Interviewer: The target is an aspartyl protease from an unclassified Candidatus Kentron, possibly just one domain of it: MGMFKKSVTVSNLFHMDKRFQADFWVDTGALYSFIPEDFLEEIHVEPTGKRNLILADGRTDTRLFGACNFEIDGFEEAVPCPIIFAPKASLFLLGATALENFGVGVDPISRDLKPILAVMGGFLASSGKAN

The starting design is a 94-residue minibinder: SEEEFERFADRVRKSPRGLQGVFRLLAFFNPKNRDEVREIYRSLSSKRGLTREDARELVRIARSSSGNDKFQRELVRALLRRFGLDPDEYFKER

A model of the two together, with the target as the first chain:
């Protein structure tokens, strides 16, 4: 419901001169980021794996996964992130795993991304099983 | 290419979030070994580097993935270089 967009530059992990920029919907309900496959093909990103996903209607679907560098507007680093190859004309979604890789969260009041403070060297509650 | 690999390895060397992202990719594409990869990453800060034992484990993980994906080997090679280890010495086996 409180979805908003952020400009993201996506580049090939090993060839950063191959890139594009798009507005991504920030969707904390999506675990993974989605990029239309034609945009990935254009920057020479190839699938590196598959995963079975459970769709909203309860069916399973096998999706191709790859990896890209993401640069989110307002944050300086290019950060490697996994992505799903989505069908042409799909939405660009920025999922929870990308937000975790950037160390940011959604501020629902400002509808923007904010850094998350983390305890160096340890976690009070590890969620390794939950993911 | 060798030049593209060295450029990638240099970015991993210079970026804390880049380093974390590579470990998360390795864990992501190796779900059977996800906890082990995460433990290796978690121990880096306390140990101030990558131990030889953990380096060998990363190589084993990269080789045990389905299809011996070149992509995963490049990730581990970059990690080894980040910590001053020679990837060729660790990938020498046939």
């Amino acid at each position: 419901m409180g979805m908003f967009k952020k400009s993201v530059t996506v580049s090939n992990l090993f060839h950063m001169d191959k890139r594009f920029q798009a507005d991504f919907w920030v969707d904390t309900g999506a675990l993974y980021s989605f990029i239309p496959e034609d945009f990935l093909e254009e920057i020479h990103v190839e699938p590196t794996g598959k995963r079975n996903l459970i769709l909203a209607d309860g069916r399973t679907d096998t999706r191709l996964f790859g990896a890209c560098n993401f640069e989110i507007d307002g944050f300086e680093e290019a950060v490697p992130c996994p992505i799903i190859f989505a069908p042409k004309a799909s939405l660009f979604l920025l999922g929870a795993t990308a937000l975790e890789n950037f160390g940011v969260g959604v501020d629902p009041i400002s509808r923007d991304l904010k850094p998350i403070l983390a305890v160096m060297g340890g976690f009070l509650a590890s969620s390794g099983k939950a993911n | 290419s060798e030049e593209e690999f060295e450029r990638f390895a240099d970015r991993v060397r210079k970026s804390p979030r880049g380093l974390q992202g590579v470990f998360r990719l390795l864990a992501f594409f190796n779900p059977k070994n996800r906890d082990e990869v995460r433990e290796i990453y978690r121990s880096l800060s306390s140990k101030r580097g990558l131990t030889r034992e953990d380096a060998r484990e990363l190589v084993r993980i990269a080789r045990s993935s389905s299809g011996n994906d070149k992509f995963q080997r490049e990730l581990v090679r970059a990690l080894l270089r980040r910590f001053g280890l020679d990837p060729d010495e660790y990938f020498k086996e046939r």

How does it sit?

Designer: Binder helix 2 lays Leu25, Phe28 and Phe29 across the target's strands, around Phe65, Ala67 and Pro82, while its Arg17 and Arg24 form salt bridges with target Glu77 and Glu100. Binder helices 1 and 5 flank the target loop carrying Leu13 and Phe14. These structures and every binding effect that follows are computed, so however plausible, they remain unmeasured predictions.

Interviewer: The first variant edits the binder with R11E and L25V. Arg11 hydrogen-bonds to the backbone of target Leu13 and touches Met16; Leu25 rests on target Leu13, Ala67 and Pro80 through Pro82. What happens?

Designer: It is a far poorer predicted binder, with no reliable placement on the target. Glutamate cannot donate arginine's hydrogen bond and valine has less reach than leucine, so either could be responsible.

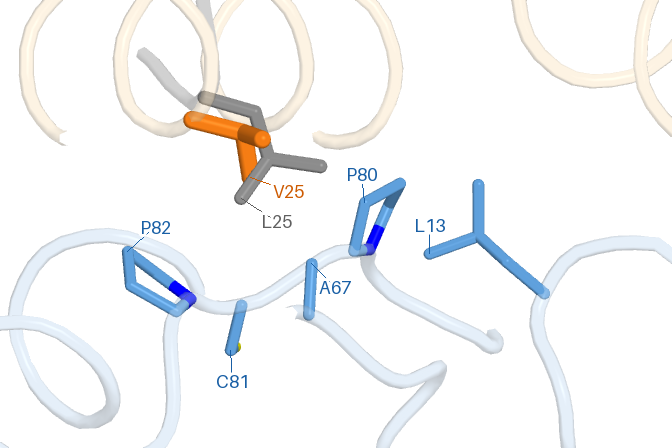
L25V beside target Leu13, Ala67 and Pro80 through Pro82, with the old side chain gray, the new one orange and target residues blue. Each close-up shows one of several predicted models, with close polar atoms joined by dashes; the text follows the consensus of the predictions, so the two can differ.

Interviewer: What about F8H, P16D and R34I? Phe8 lies against target Leu13 and Phe14, Pro16 grazes target Glu77, and Arg34 has no lasting contact.

Designer: Predicted binding is greatly reduced, and the placement is again uncertain. Histidine may be too polar for that hydrophobic loop, and aspartate may repel target Glu77.

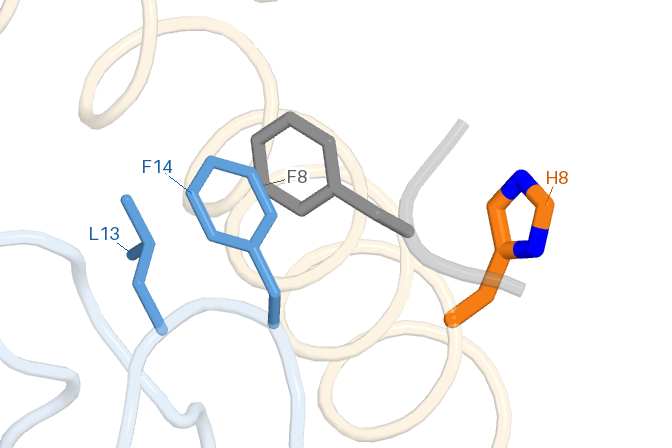
F8H near target Leu13 and Phe14, with the variant overlaid on the parent's pose.

Interviewer: And G21H, F29Y and D69T? Gly21 brushes target Pro80, Phe29 covers target Thr48, Phe65 and Gly66, and Asp69 skims target Thr48.

Designer: The combination is predicted to weaken binding sharply, leaving no trustworthy pose. A ring replacing glycine could crowd the interface, as could tyrosine's hydroxyl.

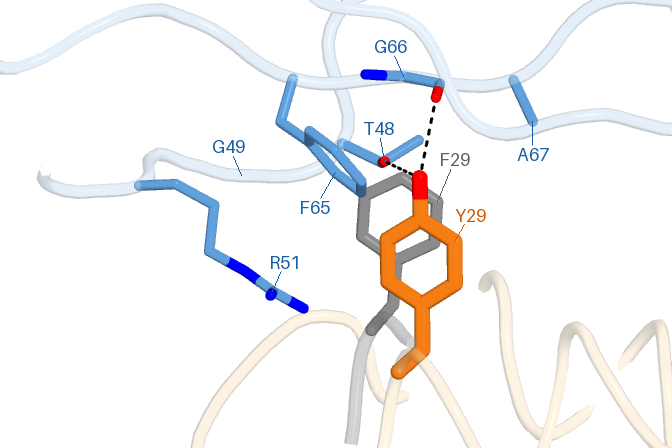
F29Y near target Thr48, Phe65 and Gly66.

Interviewer: Take G18V with E74R. Gly18 hardly reaches target Pro80, and Glu74 leans on target Phe14.

Designer: Predicted binding is greatly improved, and this becomes the parent, the design that further edits build on. Val18 packs against target Pro80, Arg74 stays on target Phe14, and binder Arg11 gains hydrogen bonds to target Asn69 and the Ala78 backbone. Valine may fill a gap, though either edit could contribute.

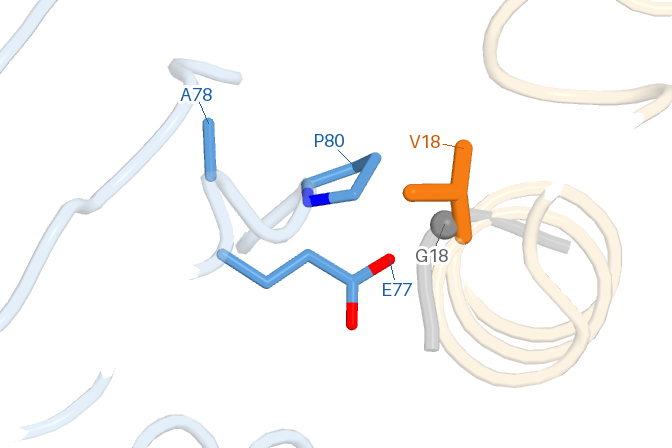
G18V beside target Glu77, Ala78 and Pro80.

Interviewer: How about S15K, F28W and F71W? Ser15 hydrogen-bonds to target Glu77. Phe28 sits among target Tyr32, Arg51, Phe65 and Pro82, and Phe71 contacts target Leu13, Phe14, Thr48 and Ala67.

Designer: This is a poorer predicted binder. Lys15 touches target Glu77 without the hydrogen bond, Trp28 trades packing on target Arg51 for Leu31 and Thr97, and Trp71 keeps the same neighbours. The lost bond or the extra bulk may be the cost.

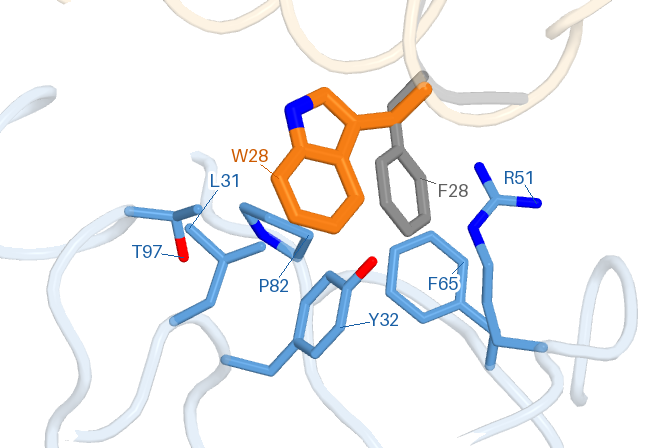
F28W among target Leu31, Tyr32, Phe65, Pro82 and Thr97.

Interviewer: Suppose the edits are V18Y and F29I. Val18 rests on target Pro80, and Phe29 on target Thr48, Gly49, Phe65 and Gly66.

Designer: Predicted binding is essentially unchanged, though the binder shifts. Tyr18 spreads across target Ala78 through Pro80 and hydrogen-bonds to Asn69, while binder Arg11 loses its bonds there. Ile29 gives up the ring's packing and makes a backbone bond to target Arg51. Gains and losses may cancel.

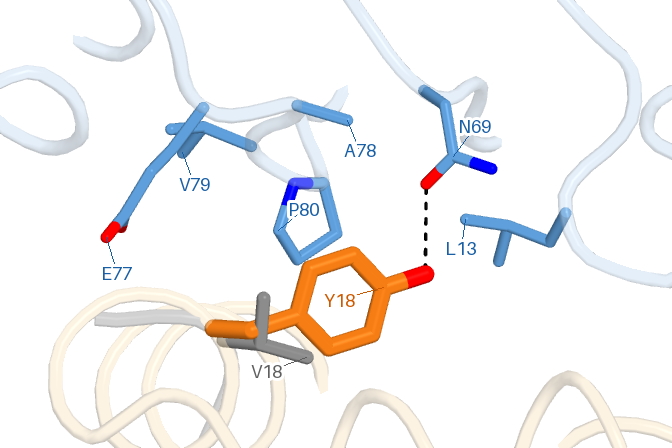
V18Y near target Asn69, Ala78, Val79 and Pro80.

Interviewer: And V18S with R24T? Besides Val18's contact with target Pro80, this involves Arg24's salt bridge to target Glu100 and hydrogen bond to Asn101.

Designer: Predicted binding holds about level, again with a shifted pose. Ser18 makes only glancing contact. Thr24 keeps the bond to target Asn101 and reaches Pro82 and Phe123, while binder Gln20 bonds to the target's Glu100 backbone. These may compensate for the missing salt bridge.

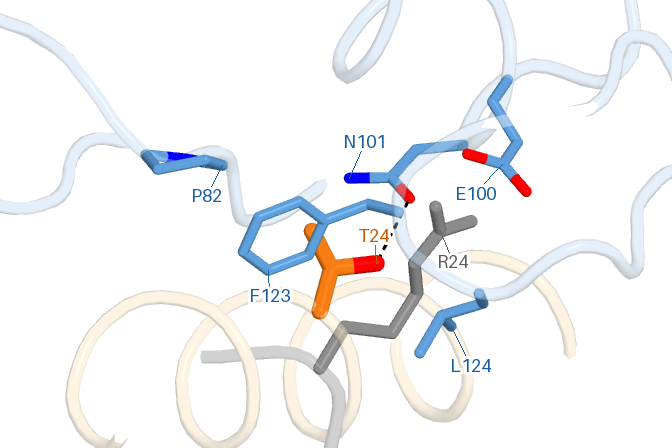
R24T beside target Pro82, Glu100, Asn101 and Phe123.

Interviewer: What of R17M with F28W? Arg17 lies on target Phe102 and bonds to its backbone; Phe28 occupies the site between target Tyr32 and Pro82.

Designer: The pair is predicted to weaken binding. Met17 touches target Val79 and Phe102 without that bond, and Trp28 again moves off target Arg51. Tryptophan is common to this variant and the earlier one with S15K, which suggests a poor fit without proving it.

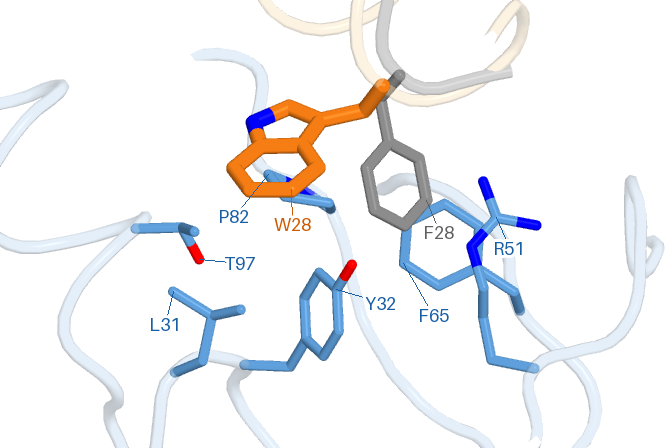
F28W with target Tyr32, Arg51, Phe65 and Pro82.

Interviewer: Consider F8V and R74E. Both old residues touch target Phe14, and Phe8 also covers target Leu13.

Designer: Predicted binding falls steeply. Glu74 still meets target Phe14, but Val8 no longer reaches target Leu13. Losing the ring probably uncovers hydrophobic surface, although the charge reversal could also matter.

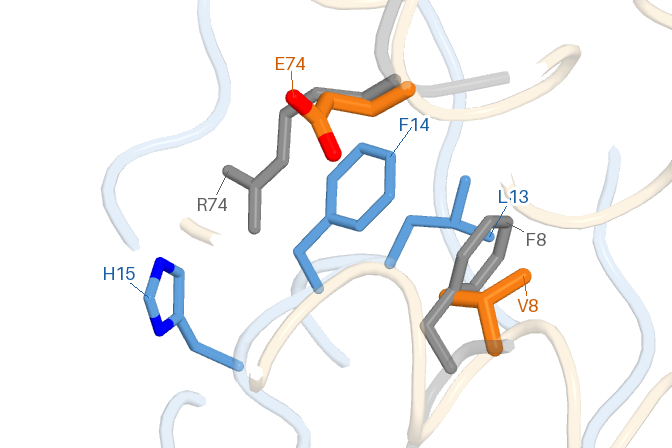
F8V and R74E around target Leu13, Phe14 and His15.

Interviewer: How do L25V and F28Y fare? These helix 2 residues share target Pro82, with Leu25 also on target Leu13 and Ala67, and Phe28 on target Tyr32, Arg51 and Phe65.

Designer: They give a poorer predicted binder. Val25 loses target Leu13 and Pro82, and Tyr28 swaps packing on target Arg51 for Thr97. Valine looks too short, but tyrosine may share the blame.

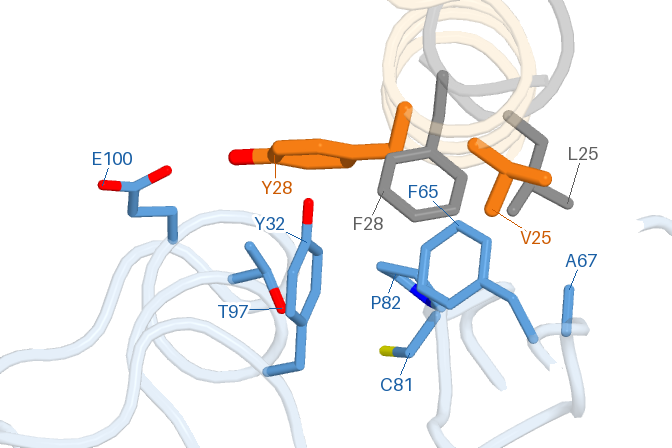
F28Y and L25V near target Tyr32, Phe65, Ala67 and Pro82.

Interviewer: And F8L, L25F and F28W together? The old residues cover the target's Leu13 loop and its strands around Phe65 and Pro82.

Designer: Predicted binding is much reduced, and no dependable pose emerges. Everything stays hydrophobic, so shape is the likely problem, perhaps from enlarging neighbouring side chains on one helix face.

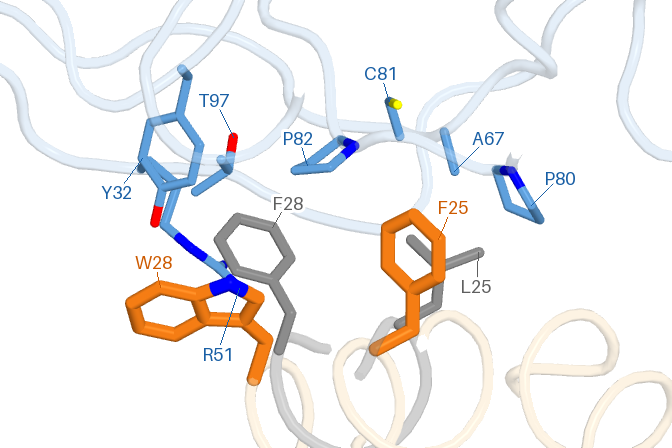
L25F and F28W near target Tyr32, Ala67, Pro80 and Pro82.

Interviewer: What about R17L with F71M? Arg17 holds target Phe102, and Phe71 spans target Leu13, Phe14, Thr48 and Ala67.

Designer: There is little change in predicted binding. Leu17 settles on target Glu77, Val79 and Met120, and Met71 keeps the ring's partners except target Ala67. New packing may offset the lost hydrogen bond, and position 71 appears not to need an aromatic.

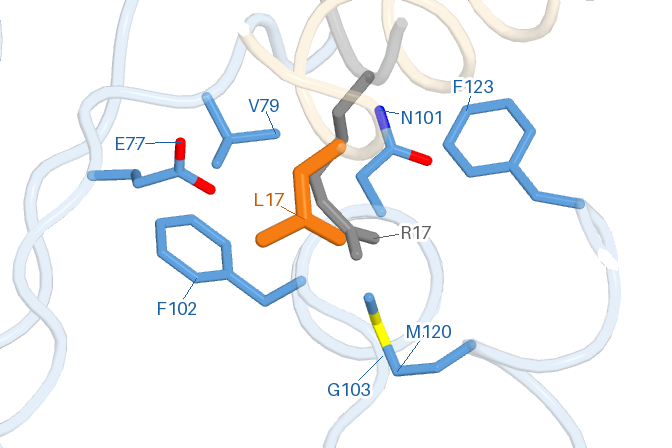
R17L among target Glu77, Val79, Phe102 and Met120.

Interviewer: Next come E4M and F28T. Glu4 hydrogen-bonds to target His15 but lies near the like charge of target Asp17. Phe28 contacts target Tyr32, Arg51, Phe65 and Pro82.

Designer: Predicted binding stays about the same. Met4 touches target His15 with neither the bond nor the charge. Thr28 retains target Tyr32, Phe65 and the backbone bond to Arg51, while binder Phe23 and Arg24 gain target Phe123. The ring seems dispensable here, possibly because other changes compensate.

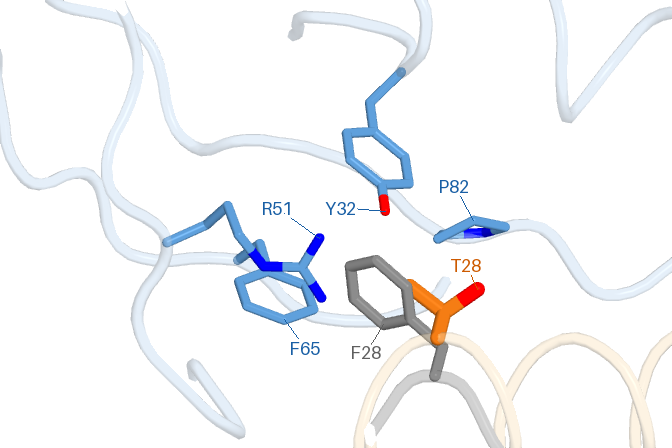
F28T beside target Tyr32, Arg51, Phe65 and Pro82.

Interviewer: And E4G with G67L? Glu4 has that same position by target His15 and Asp17, while Gly67, in a binder loop, makes no consistent contact.

Designer: This is a better predicted binder and becomes the parent. Leu67 lies over target Pro47, Thr48 and Gly49. Gly4 only grazes target Phe14, but binder Ser1 and Asn68 gain hydrogen bonds to target His15 and Pro47. Leucine plausibly adds buried surface, and removing the acid may ease repulsion.

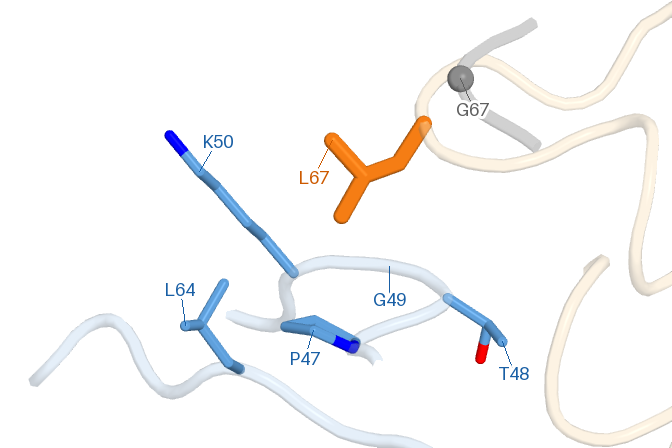
G67L against target Pro47, Thr48 and Gly49.

Interviewer: What follows from G4W, F8M and F28E? Gly4 skims target Phe14, Phe8 covers target Leu13 and Phe14, and Phe28 lies among target Tyr32, Arg51, Phe65 and Pro82.

Designer: Predicted binding is reduced. Trp4 reaches target Phe14 and Met8 keeps its partners, but binder Ser1 loses its bond. Glu28 hydrogen-bonds to target Tyr32 while losing Pro82 and Arg51. A charge in this largely hydrophobic site may be costly, though the other edits cannot be excluded.

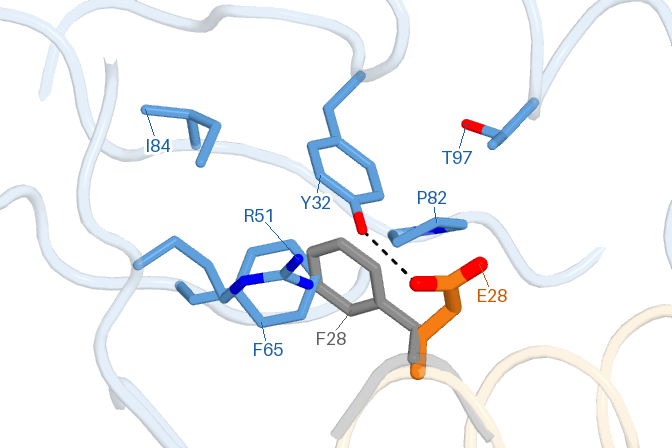
F28E near target Tyr32, Arg51, Phe65 and Pro82.

Interviewer: How about V18I, R24K and K70R? Val18 touches target Pro80, Arg24 binds target Glu100 and Asn101, and Lys70 has no regular partner.

Designer: Predicted binding is effectively unchanged. Ile18 adds contact with target Glu77, Lys24 preserves the salt bridge and hydrogen bond, and Arg70 stays unengaged. That fits edits which conserve each residue's chemistry.

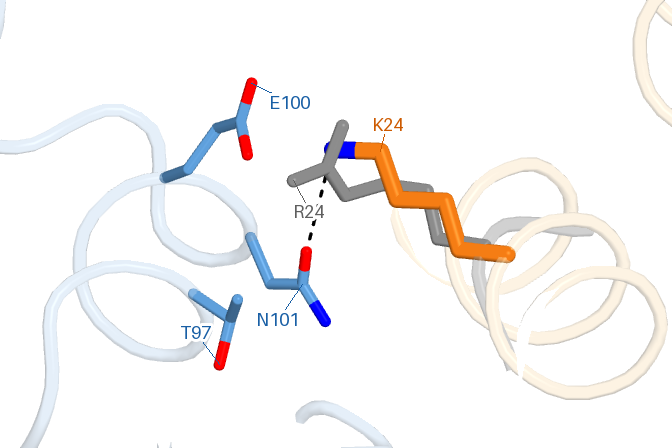
R24K beside target Thr97, Glu100 and Asn101.

Interviewer: And G21A, R24K and F71V? Gly21 brushes target Pro80 and Asn101, Arg24 pairs with target Glu100, and Phe71 touches target Leu13, Phe14, Thr48 and Ala67.

Designer: These are predicted to strengthen binding, and all carry forward into the new parent. Ala21 packs against target Pro80, Lys24 keeps its bonds, and Val71 retains only target Phe14. Binder Phe8 now reaches target Pro80, and binder Arg17 forms a salt bridge with target Glu77. Alanine may fill a small gap and steady the helix, while valine may let the binder settle differently. Neither is tested alone.

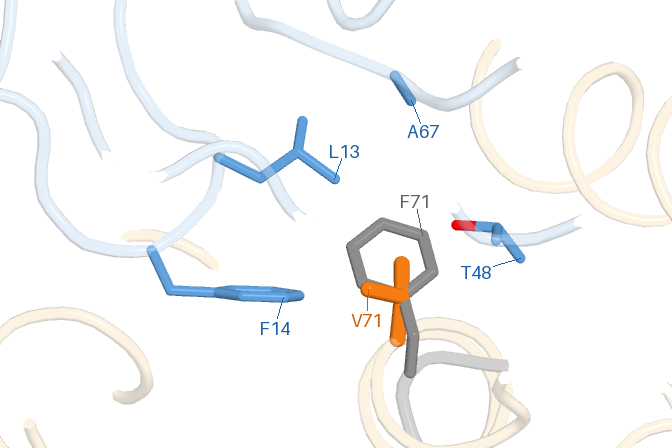
F71V near target Leu13, Phe14, Thr48 and Ala67.

Interviewer: Take V18A, L25S and K70E. Val18 rests on target Pro80, Leu25 now on target Ala67 and Pro82, and Lys70 just reaches target Glu46.

Designer: The result is a much poorer predicted binder. Ala18 and Ser25 scarcely meet the target, Glu70 has no stable contact, and binder Lys24 loses its bond to target Asn101. Since serine was tolerated at position 18, stripping the hydrophobic bulk from position 25 is the likelier cause.

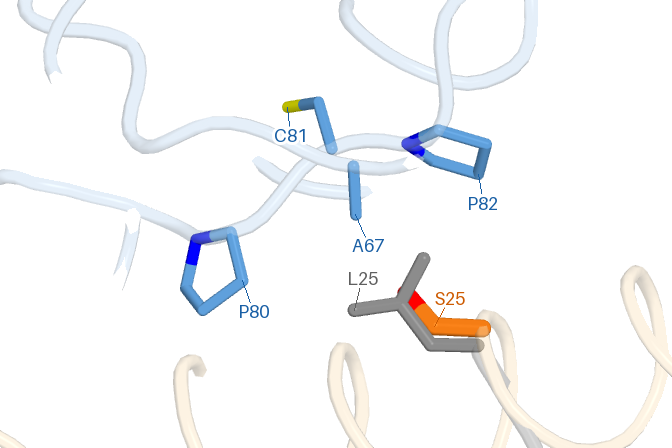
L25S near target Ala67 and Pro80 through Pro82.

Interviewer: And R7K, K70E and R74E? Arg7 grazes target Met16, Lys70 grazes target Glu46, and Arg74 lies on target Phe14.

Designer: Predicted binding hardly moves. Lys7 and Glu70 make no lasting contact, and Glu74 still touches target Phe14, so charge seems to matter little here. Although the parents differ, this points toward F8V in the earlier loss with R74E, and toward G18V in the early gain. Valine's packing cannot fully explain that gain, however, given the tolerance for serine.

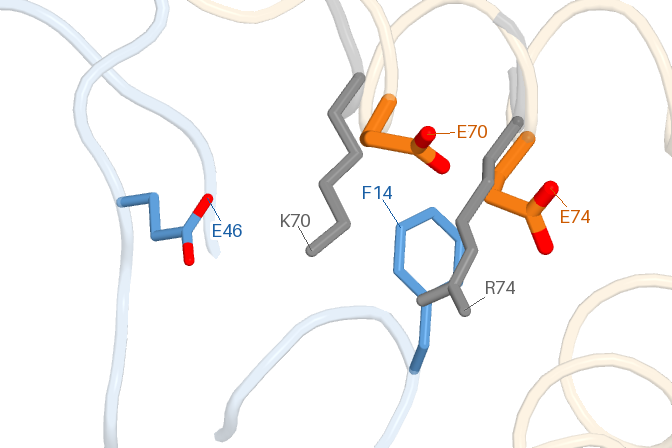
R74E and K70E near target Phe14 and Glu46.

Interviewer: Which design comes out best overall?

Designer: The one carrying E4G, G18V, G21A, R24K, G67L, F71V and E74R. It is a far better predicted binder than the start, with a confidently modelled interface. Its sequence is: SEEGFERFADRVRKSPRVLQAVFKLLAFFNPKNRDEVREIYRSLSSKRGLTREDARELVRIARSSSLNDKVQRRLVRALLRRFGLDPDEYFKER

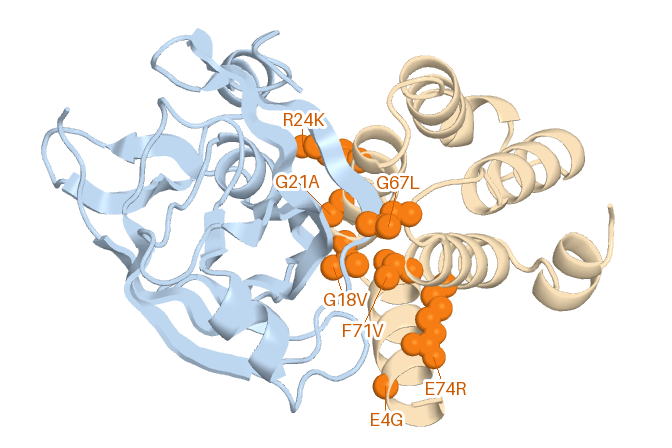
The final complex, with the target pale blue, the binder pale orange and side chains that differ from the start as orange spheres.

Interviewer: So what does this target want from a binder?

Designer: The predictions favor well-fitted hydrophobic side chains: binder Phe8 on target Leu13 and Phe14, and binder Leu25 on target Ala67 and Pro82. Every variant changing either fares worse, although always alongside other edits. Binder Phe28 and Phe29 cover the area around target Phe65, with some tolerance for smaller uncharged residues.

They also favor replacing glycines with valine at 18 and alanine at 21, both against target Pro80, and leucine at 67, over target Thr48 and Gly49. Valine suffices at 71. Around this core, binder Arg11 and Ser15 supply hydrogen bonds, and binder Arg17 and Lys24 meet target Glu77 and Glu100, though those salt bridges appear replaceable.

The changes to avoid, on these predictions, are losing the ring at 8, shrinking or enlarging 25, and putting a bigger ring or an acid at 28. Since the edits come in groups, each preference remains an inference.